# A nanobody against a DUF1018 domain-containing protein

Target, a DUF1018 domain-containing protein from Alphaproteobacteria: MGLDDDDYRCMLRDRYGVQSAKDLNPEDVRDLLAHCAKVGALSSGKGWQGRPQPSEDRKPMINKIIKLSDLLGRLGEGKTFLRYADGIAKAMFFRGEENVEIFVEHLTSSQLHKVVTALIVQCKREKVQGFIE

Starting nanobody: QVQLAESGGGLVQAGGSLRLSCAASGRTSRLGDMGWFRQAPGKERDFVAGISWSGGSTYYADSVKGRFTITRDNYKNTLYLQMDSLKPEDTAVYYCKGLYQYEEDGPYIYVWGQGTLVTVSS

Here is the predicted structure of the unmutated complex.
Amino acid sequence: MGLDDDDYRCMLRDRYGVQSAKDLNPEDVRDLLAHCAKVGALSSGKGWQGRPQPSEDRKPMINKIIKLSDLLGRLGEGKTFLRYADGIAKAMFFRGEENVEIFVEHLTSSQLHKVVTALIVQCKREKVQGFIE
Amino acid sequence: QVQLAESGGGLVQAGGSLRLSCAASGRTSRLGDMGWFRQAPGKERDFVAGISWSGGSTYYADSVKGRFTITRDNYKNTLYLQMDSLKPEDTAVYYCKGLYQYEEDGPYIYVWGQGTLVTVSS
């Protein structure tokens, strides 16, 4: 789960108003399990300090975004690595959210597919060679 | 959605202390882990300290460990950074950052506050 015992007990109190999971009704148990799975996947202390780690099933699309960005000449270095693609994602999915920082690794597979498509369209506009649709 | 607002920055002499606050408003139930970052003039934002959404796990950059303490109050929806034994090297704009679930059942993203300036004079 990615939660220690103190985190877990505080979450039970704050989210459900109970001292122990044994006191949860069945719907709250399902919500707890879904919440823990999502938080545990995202909230390791190491993972959120920079670019998040994508799940294995999303890595192929992340790698394709890297390759397309490189072919467009828009792959940066260090903290600017995927800044161009991140900007596309922010404009597509988080329009008007000034205080949001998004990395393409935050996106769902459906959202990643849309970013890949946008990059392919840009490659065609610039007549870039060597990409695979 | 959620807004983060830092306060408590200011001018302090080396060896002194300050306490920063980060007040969260809006959909605060969607905030996860939170942390403090800082940006010195001409430098990138650097990690300072992080805390799990429940307050049970904390993480610190080596440069501040033993001097800074991160806490959060889930009742007040406020994140704190107690900074003791301040050094001139701690001079920076300090930012609050949170993991935030933008849509129900969606992924967590990062949200930032606007920053508060801390200046430590020698």
């Amino acid at each position: 789960m990615g939660l220690d015992d103190d985190d877990y007990r505080c979450m039970l109190r704050d989210r459900y108003g109970v001292q122990s999971a044994k006191d949860l009704n069945p719907e709250d148990v399902r919500d707890l399990l879904a919440h823990c799975a999502k938080v545990g996947a995202l909230s390791s202390g190491k993972g959120w300090q920079g670019r998040p780690q994508p799940s294995e099933d999303r890595k192929p699309m992340i790698n394709k975004i890297i390759k397309l960005s490189d072919l467009l000449g828009r792959l940066g270095e260090g903290k600017t690595f995927l800044r161009y693609a991140d900007g596309i994602a922010k404009a597509m999915f988080f329009r008007g959210e000034e205080n949001v920082e998004i990395f393409v690794e935050h996106l769902t597979s459906s959202q990643l597919h849309k970013v890949v498509t946008a990059l392919i369209v840009q490659c065609k506009r610039e007549k870039v060679q060597g990409f695979i649709e | 959605q959620v807004q983060l607002a830092e306060s408590g920055g200011g001018l302090v002499q080396a060896g002194g202390s300050l306490r920063l606050s980060c007040a969260a408003s809006g959909r605060t139930s969607r905030l996860g882990d939170m942390g403090w970052f800082r940006q010195a003039p001409g430098k990138e934002r650097d990690f300072v300290a992080g805390i799990s959404w429940s307050g049970g796990s904390t993480y610190y950059a080596d440069s501040v460990k033993g001097r800074f303490t991160i806490t959060r109050d889930n009742y007040k929806n406020t994140l704190y950074l107690q900074m003791d034994s301040l050094k001139p090297e701690d001079t920076a704009v300090y930012y609050c950052k949170g993991l935030y679930q933008y849509e129900e059942d969606g992924p967590y993203i990062y949200v930032w506050g606007q920053g508060t300036l801390v200046t430590v004079s020698s």

The site combines helical target residues, including L42, S43, W48 and H106, with loop residues such as F94 and V100 to F103. The binder approaches it with its three CDR loops and part of its framework. Numbering is sequential along each chain and follows no antibody scheme.

Every structure and binding effect here is inferred by computation, and none has been observed experimentally. Each candidate is made from the incumbent, the best design so far, and compared with it.

## CDR1 and the tip of CDR3

The first candidate pairs D33->E with I109->M and ranks worse. In the incumbent, binder D33 in CDR1 rests against target S43, while I109 in CDR3 sits among target F94, V100, I102 and H106. Both replacements are longer and more flexible, but the candidate has no reliable pose, so neither can be singled out.

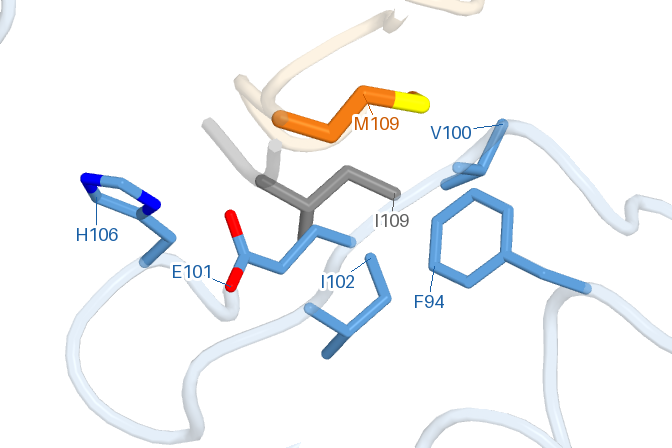
I109->M beside target F94, V100, I102 and H106, with the old side chain gray, the new one orange and the target blue. Each close-up shows one of several predicted models, with close polar atoms joined by dashes; the text follows the consensus of the predictions, so the two can differ.

With D33->F and D105->N, predicted affinity decreases sharply. Binder D33 touches target S43, and the backbone of D105 in CDR3 hydrogen-bonds to target K38. The edits remove negative charge and put a bulky ring in CDR1. Either might matter, as the model cannot place this candidate with confidence.

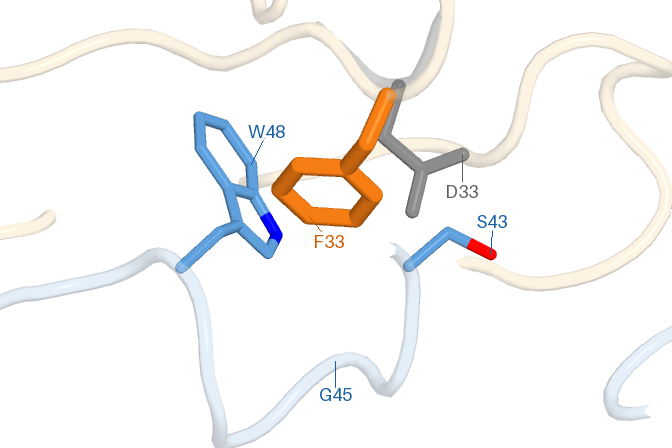
D33->F, laid onto the earlier pose, near target S43, G45 and W48.

G106->E leaves the ranking about the same. The CDR3 glycine only grazes target K38, whereas glutamate lies against target T108. Meanwhile, binder Y108 loses its packing on K38, so the gain and loss may offset each other. The starting design remains the incumbent.

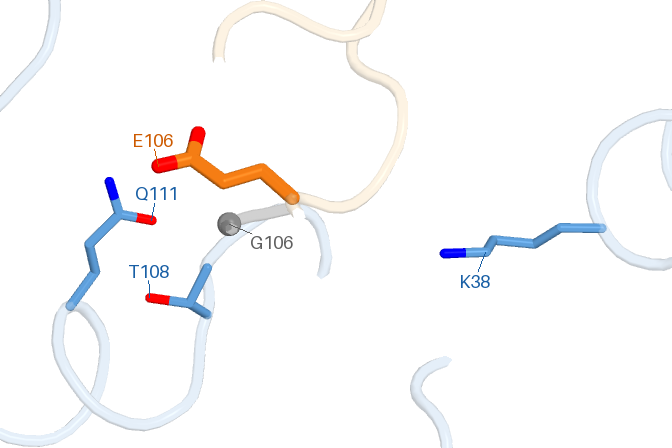
G106->E with target K38, T108 and Q111.

## CDR3 from its base to the hydrophobic patch

K97->G is expected to hurt badly. At the base of CDR3, binder K97 packs against target W48, hydrogen-bonds to its backbone and forms a salt bridge with target E101. Glycine has no side chain to do any of this and may also loosen the loop. No dependable pose emerges.

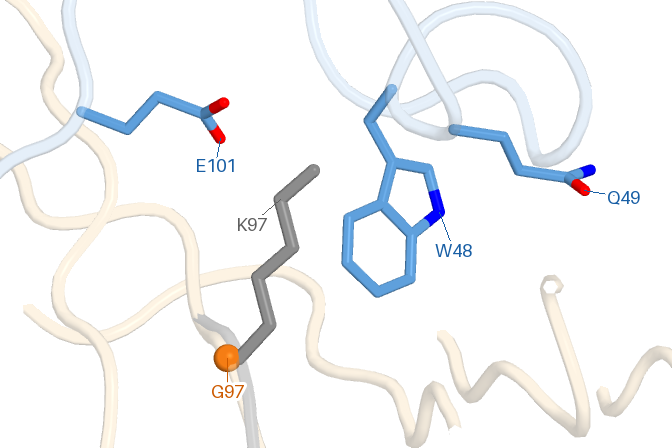
K97->G, laid onto the earlier pose, with target W48, Q49 and E101.

A candidate combining D33->S, W53->N, Y102->L and I109->P ranks far worse. Besides changing the residue against target S43, it removes the CDR2 tryptophan from target L3, M11 and H35, and the CDR3 tyrosine from target F94 and E97. Proline also constrains the backbone beside target V100. With the pose unresolved, the cause stays open.

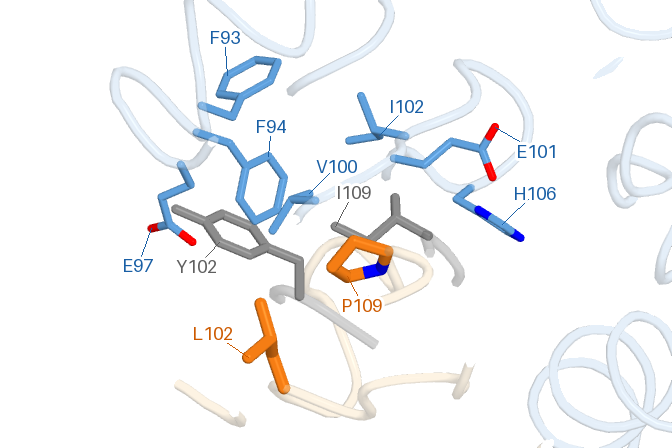
I109->P and Y102->L near target F94, E97, V100, I102 and H106.

Y102->F together with I109->V is predicted to bind more tightly, and this candidate becomes the incumbent. Binder F102 still lies on target F94 and E97, without tyrosine's hydrogen bond to E97. The shorter V109 keeps target F94, V100 and I102 but releases H106.

Nearby, binder Y108 now meets target H106 and binder P107 reaches target L107 and Q111, although binder Y110 stops packing on target E101. A smaller side chain may let the loop settle differently, but the two edits share the credit.

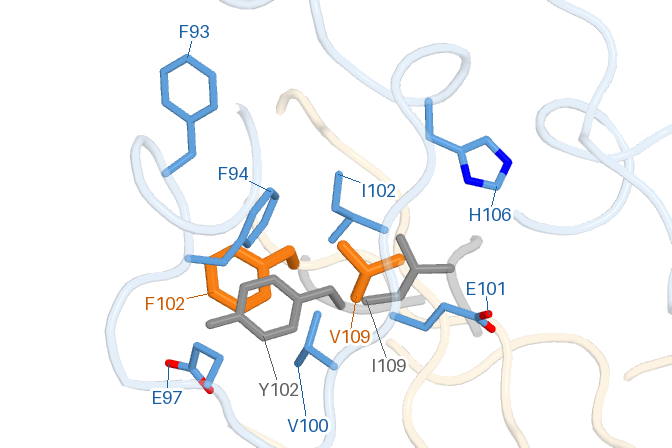
I109->V and Y102->F with target F94, E97, V100, I102 and H106.

## Around target H106 and W48

Y110->L is expected to make a much weaker binder. Binder Y110 in CDR3 pairs its backbone with that of target E101 and lays its ring against target F103 and H106. Leucine keeps the backbone bond and packs on E101 and F103, but misses H106. The pose shifts, binder Y108 also leaves H106, and binder P107 leaves target L107. The ring plausibly supports its neighbours' contacts too.

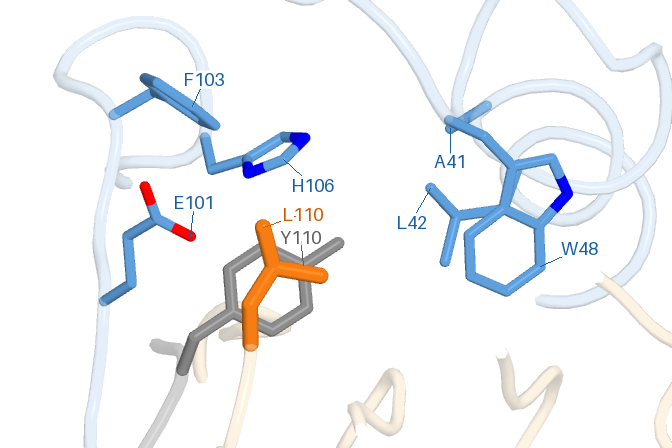
Y110->L with target W48, E101, F103 and H106.

For L31->G with G106->S, predicted affinity falls steeply. Binder position 31 in CDR1 has no lasting target contact either way, and serine loses the faint touch of G106 on target T108. The pose moves, with binder F102 gaining target V100 and framework W112 losing its packing on target E101. These modest changes do not explain so large a drop; altered loop shape is one possibility.

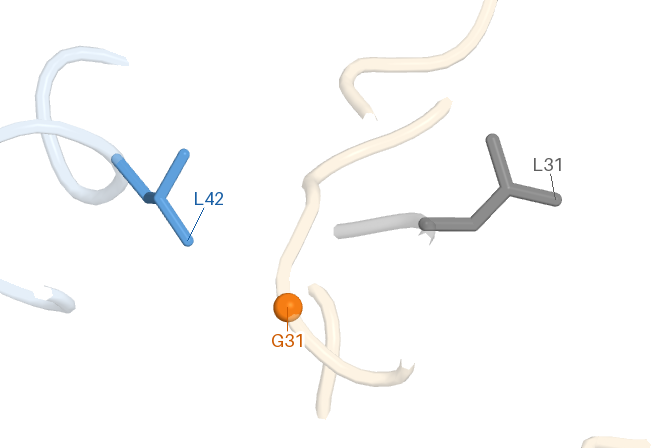
L31->G near target L42, with the old binder laid onto the new pose.

K97->V ranks worse. Valine scarcely reaches target W48 and cannot replace lysine's salt bridge to target E101. Binder D33 gains a hydrogen bond to the backbone of target S43, but framework E44 loses its salt bridge to target K79, and binder Y108 leaves H106. Together with the glycine result, this suggests that lysine's length and charge both suit the position.

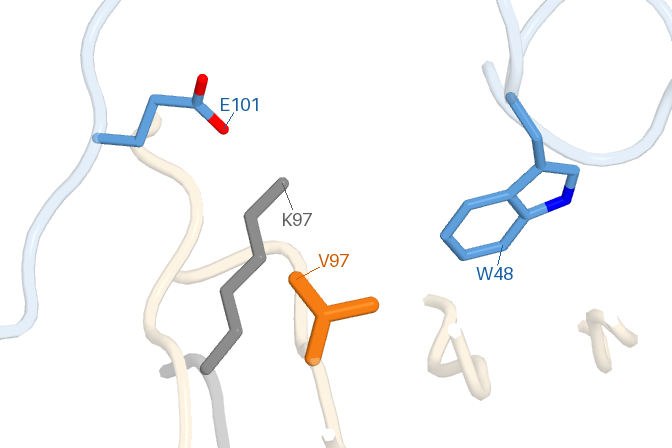
K97->V with target W48 and E101.

The edit Y110->H is predicted to weaken binding. Like leucine, histidine retains the backbone bond, packs on target E101 and F103, and loses H106. Binder P107 trades target Q111 for H106, Y108 loses H106 and W112 stops packing on E101, while K97 hydrogen-bonds to the target W48 backbone. A smaller, more polar ring appears to be an incomplete substitute for tyrosine.

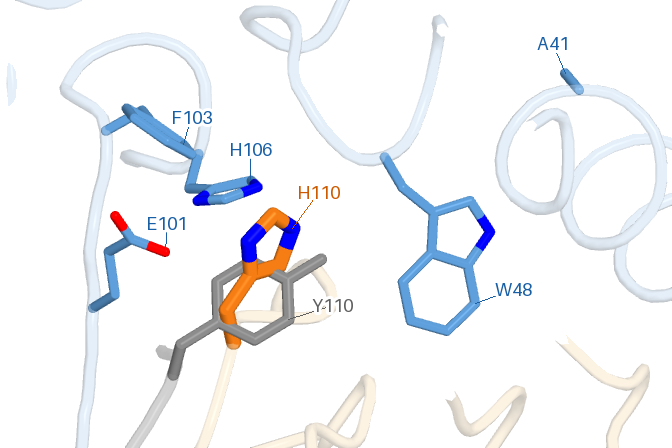
Y110->H with target W48, E101, F103 and H106.

## CDR2 and the flanks of CDR3

R30->L, S54->G, Y59->T and Y108->W together leave predicted affinity essentially unchanged, and none is kept. Where binder Y108 packs only on target H106, tryptophan also covers K38 and L42 and forms backbone hydrogen bonds with H106. In CDR2, G54 gains a backbone bond to target D7, but T59 gives up tyrosine's packing on target S43 and G45. Binder position 30 makes no steady contact, and the salt bridge from E44 to target K79 disappears. Added contacts in one place need not improve the whole.

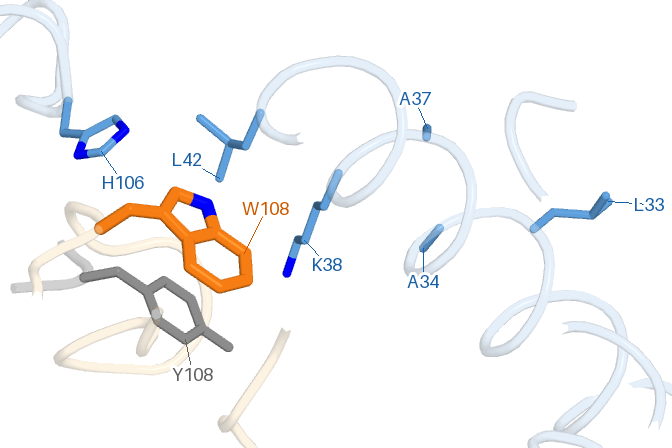
Y108->W with target K38, L42 and H106.

The combination of G35->T, W53->K, K97->R and Y110->R ranks far worse. In the incumbent, binder G35 just brushes target W48, and W53 has no consistent contact. The other edits replace the lysine paired with target E101 and the ring against target F103 and H106. Those two positions have already proved sensitive, which makes them suspects, but there is no trustworthy pose to inspect.

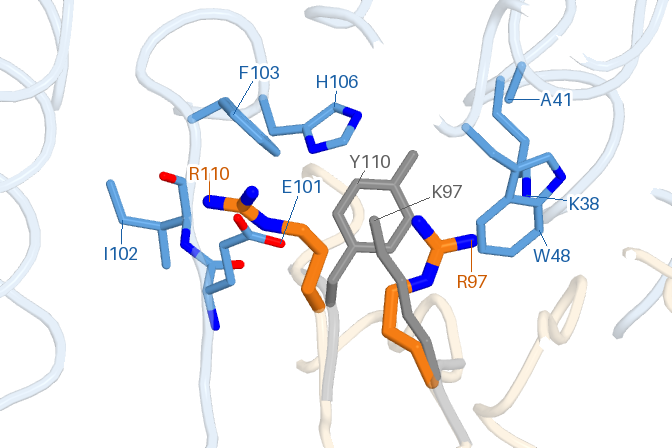
Y110->R and K97->R, laid onto the earlier pose, with target W48, E101, F103 and H106.

## Target F94 and the surrounding loops

F102->W is expected to help and gives a new incumbent. Binder F102 packs on target F94 and E97; tryptophan keeps both and extends to V100 as the pose shifts. This edit stands alone, so the gain belongs to it, probably because the broader ring covers more of the hydrophobic patch.

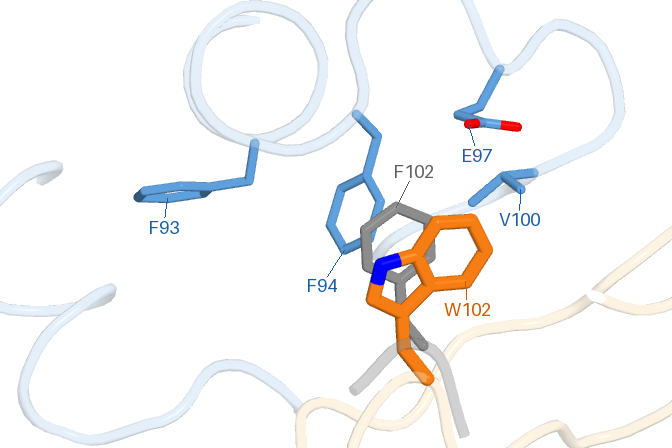
F102->W with target F93, F94, E97 and V100.

S52->T with G106->T is predicted to bind more weakly. Binder T52 in CDR2 newly grazes target S43, and T106 packs on target T108, which glycine hardly reaches. In the shifted pose, binder F37, K97 and V109 gain contacts with target Q49, W48 and H106, respectively. However, binder P107 and V109 both leave target F94, and P107 also leaves Q111. Uncovering F94 may outweigh the gains.

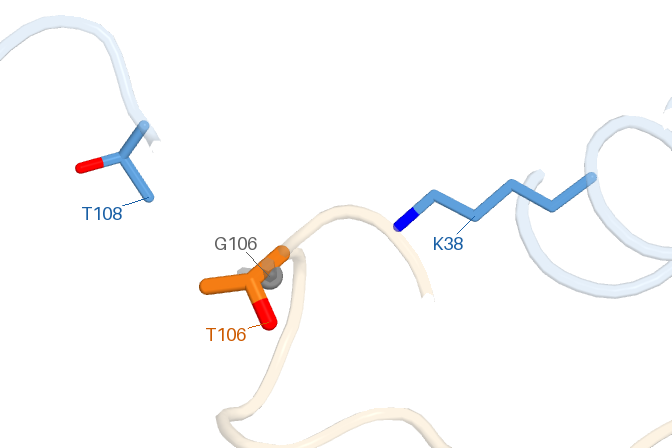
G106->T with target K38 and T108, the old binder laid onto the new pose.

A candidate carrying S29->D, I51->Y, W53->R and Q101->P ranks better and becomes the incumbent. Binder positions 29 and 101 make no steady contact before or after, and position 51 only brushes target W48. R53 gives up the tryptophan's current packing on target M11 and H35 and its hydrogen bond to H35. The pose shifts, binder D33 leaves target L42, and the backbone of framework R45 hydrogen-bonds to target Q49. The contacts do not account for the gain, and no edit can claim it alone.

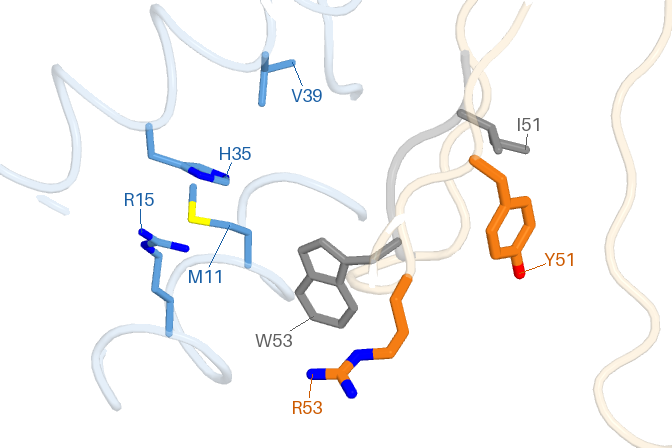
W53->R and I51->Y with target M11, R15, H35 and V39.

## What the target asks of a binder

The best design carries S29->D, I51->Y, W53->R, Q101->P, Y102->W and I109->V. It ranks far better than the start, and its interface is predicted with confidence.

Final nanobody: QVQLAESGGGLVQAGGSLRLSCAASGRTDRLGDMGWFRQAPGKERDFVAGYSRSGGSTYYADSVKGRFTITRDNYKNTLYLQMDSLKPEDTAVYYCKGLYPWEEDGPYVYVWGQGTLVTVSS

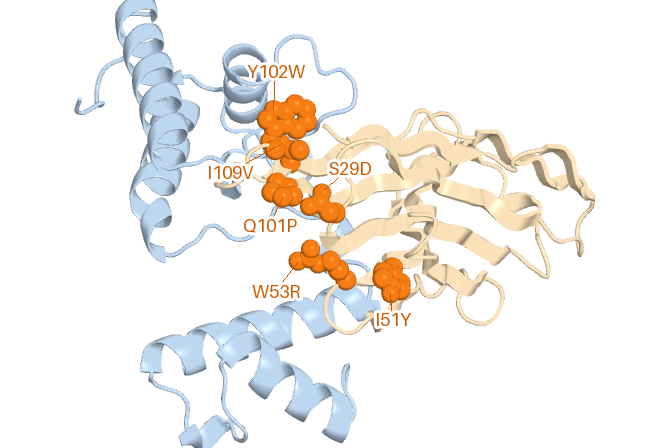
The final complex, with the target pale blue, the binder pale orange and side chains that differ from the start as orange spheres.

The predictions favor a CDR3 that covers target F94 and V100, with a broad aromatic at binder position 102 and compact hydrophobic residues, here P107 and V109, beside it. They favor tyrosine at binder 110, with its ring against target F103 and H106 and its backbone paired with E101. Lysine is preferred at binder 97, although it is not among the final model's steady contacts.

Beyond CDR3, binder F37, F47 and Y59 provide aromatic packing around target W48, while W112 and Q114 hydrogen-bond to the target loop at N99 to E101. No candidate tests these residues individually.

The predictions argue against shortening binder K97 or replacing Y110 with leucine or histidine. They also suggest caution with edits that pull CDR3 off target F94, even when new contacts appear elsewhere.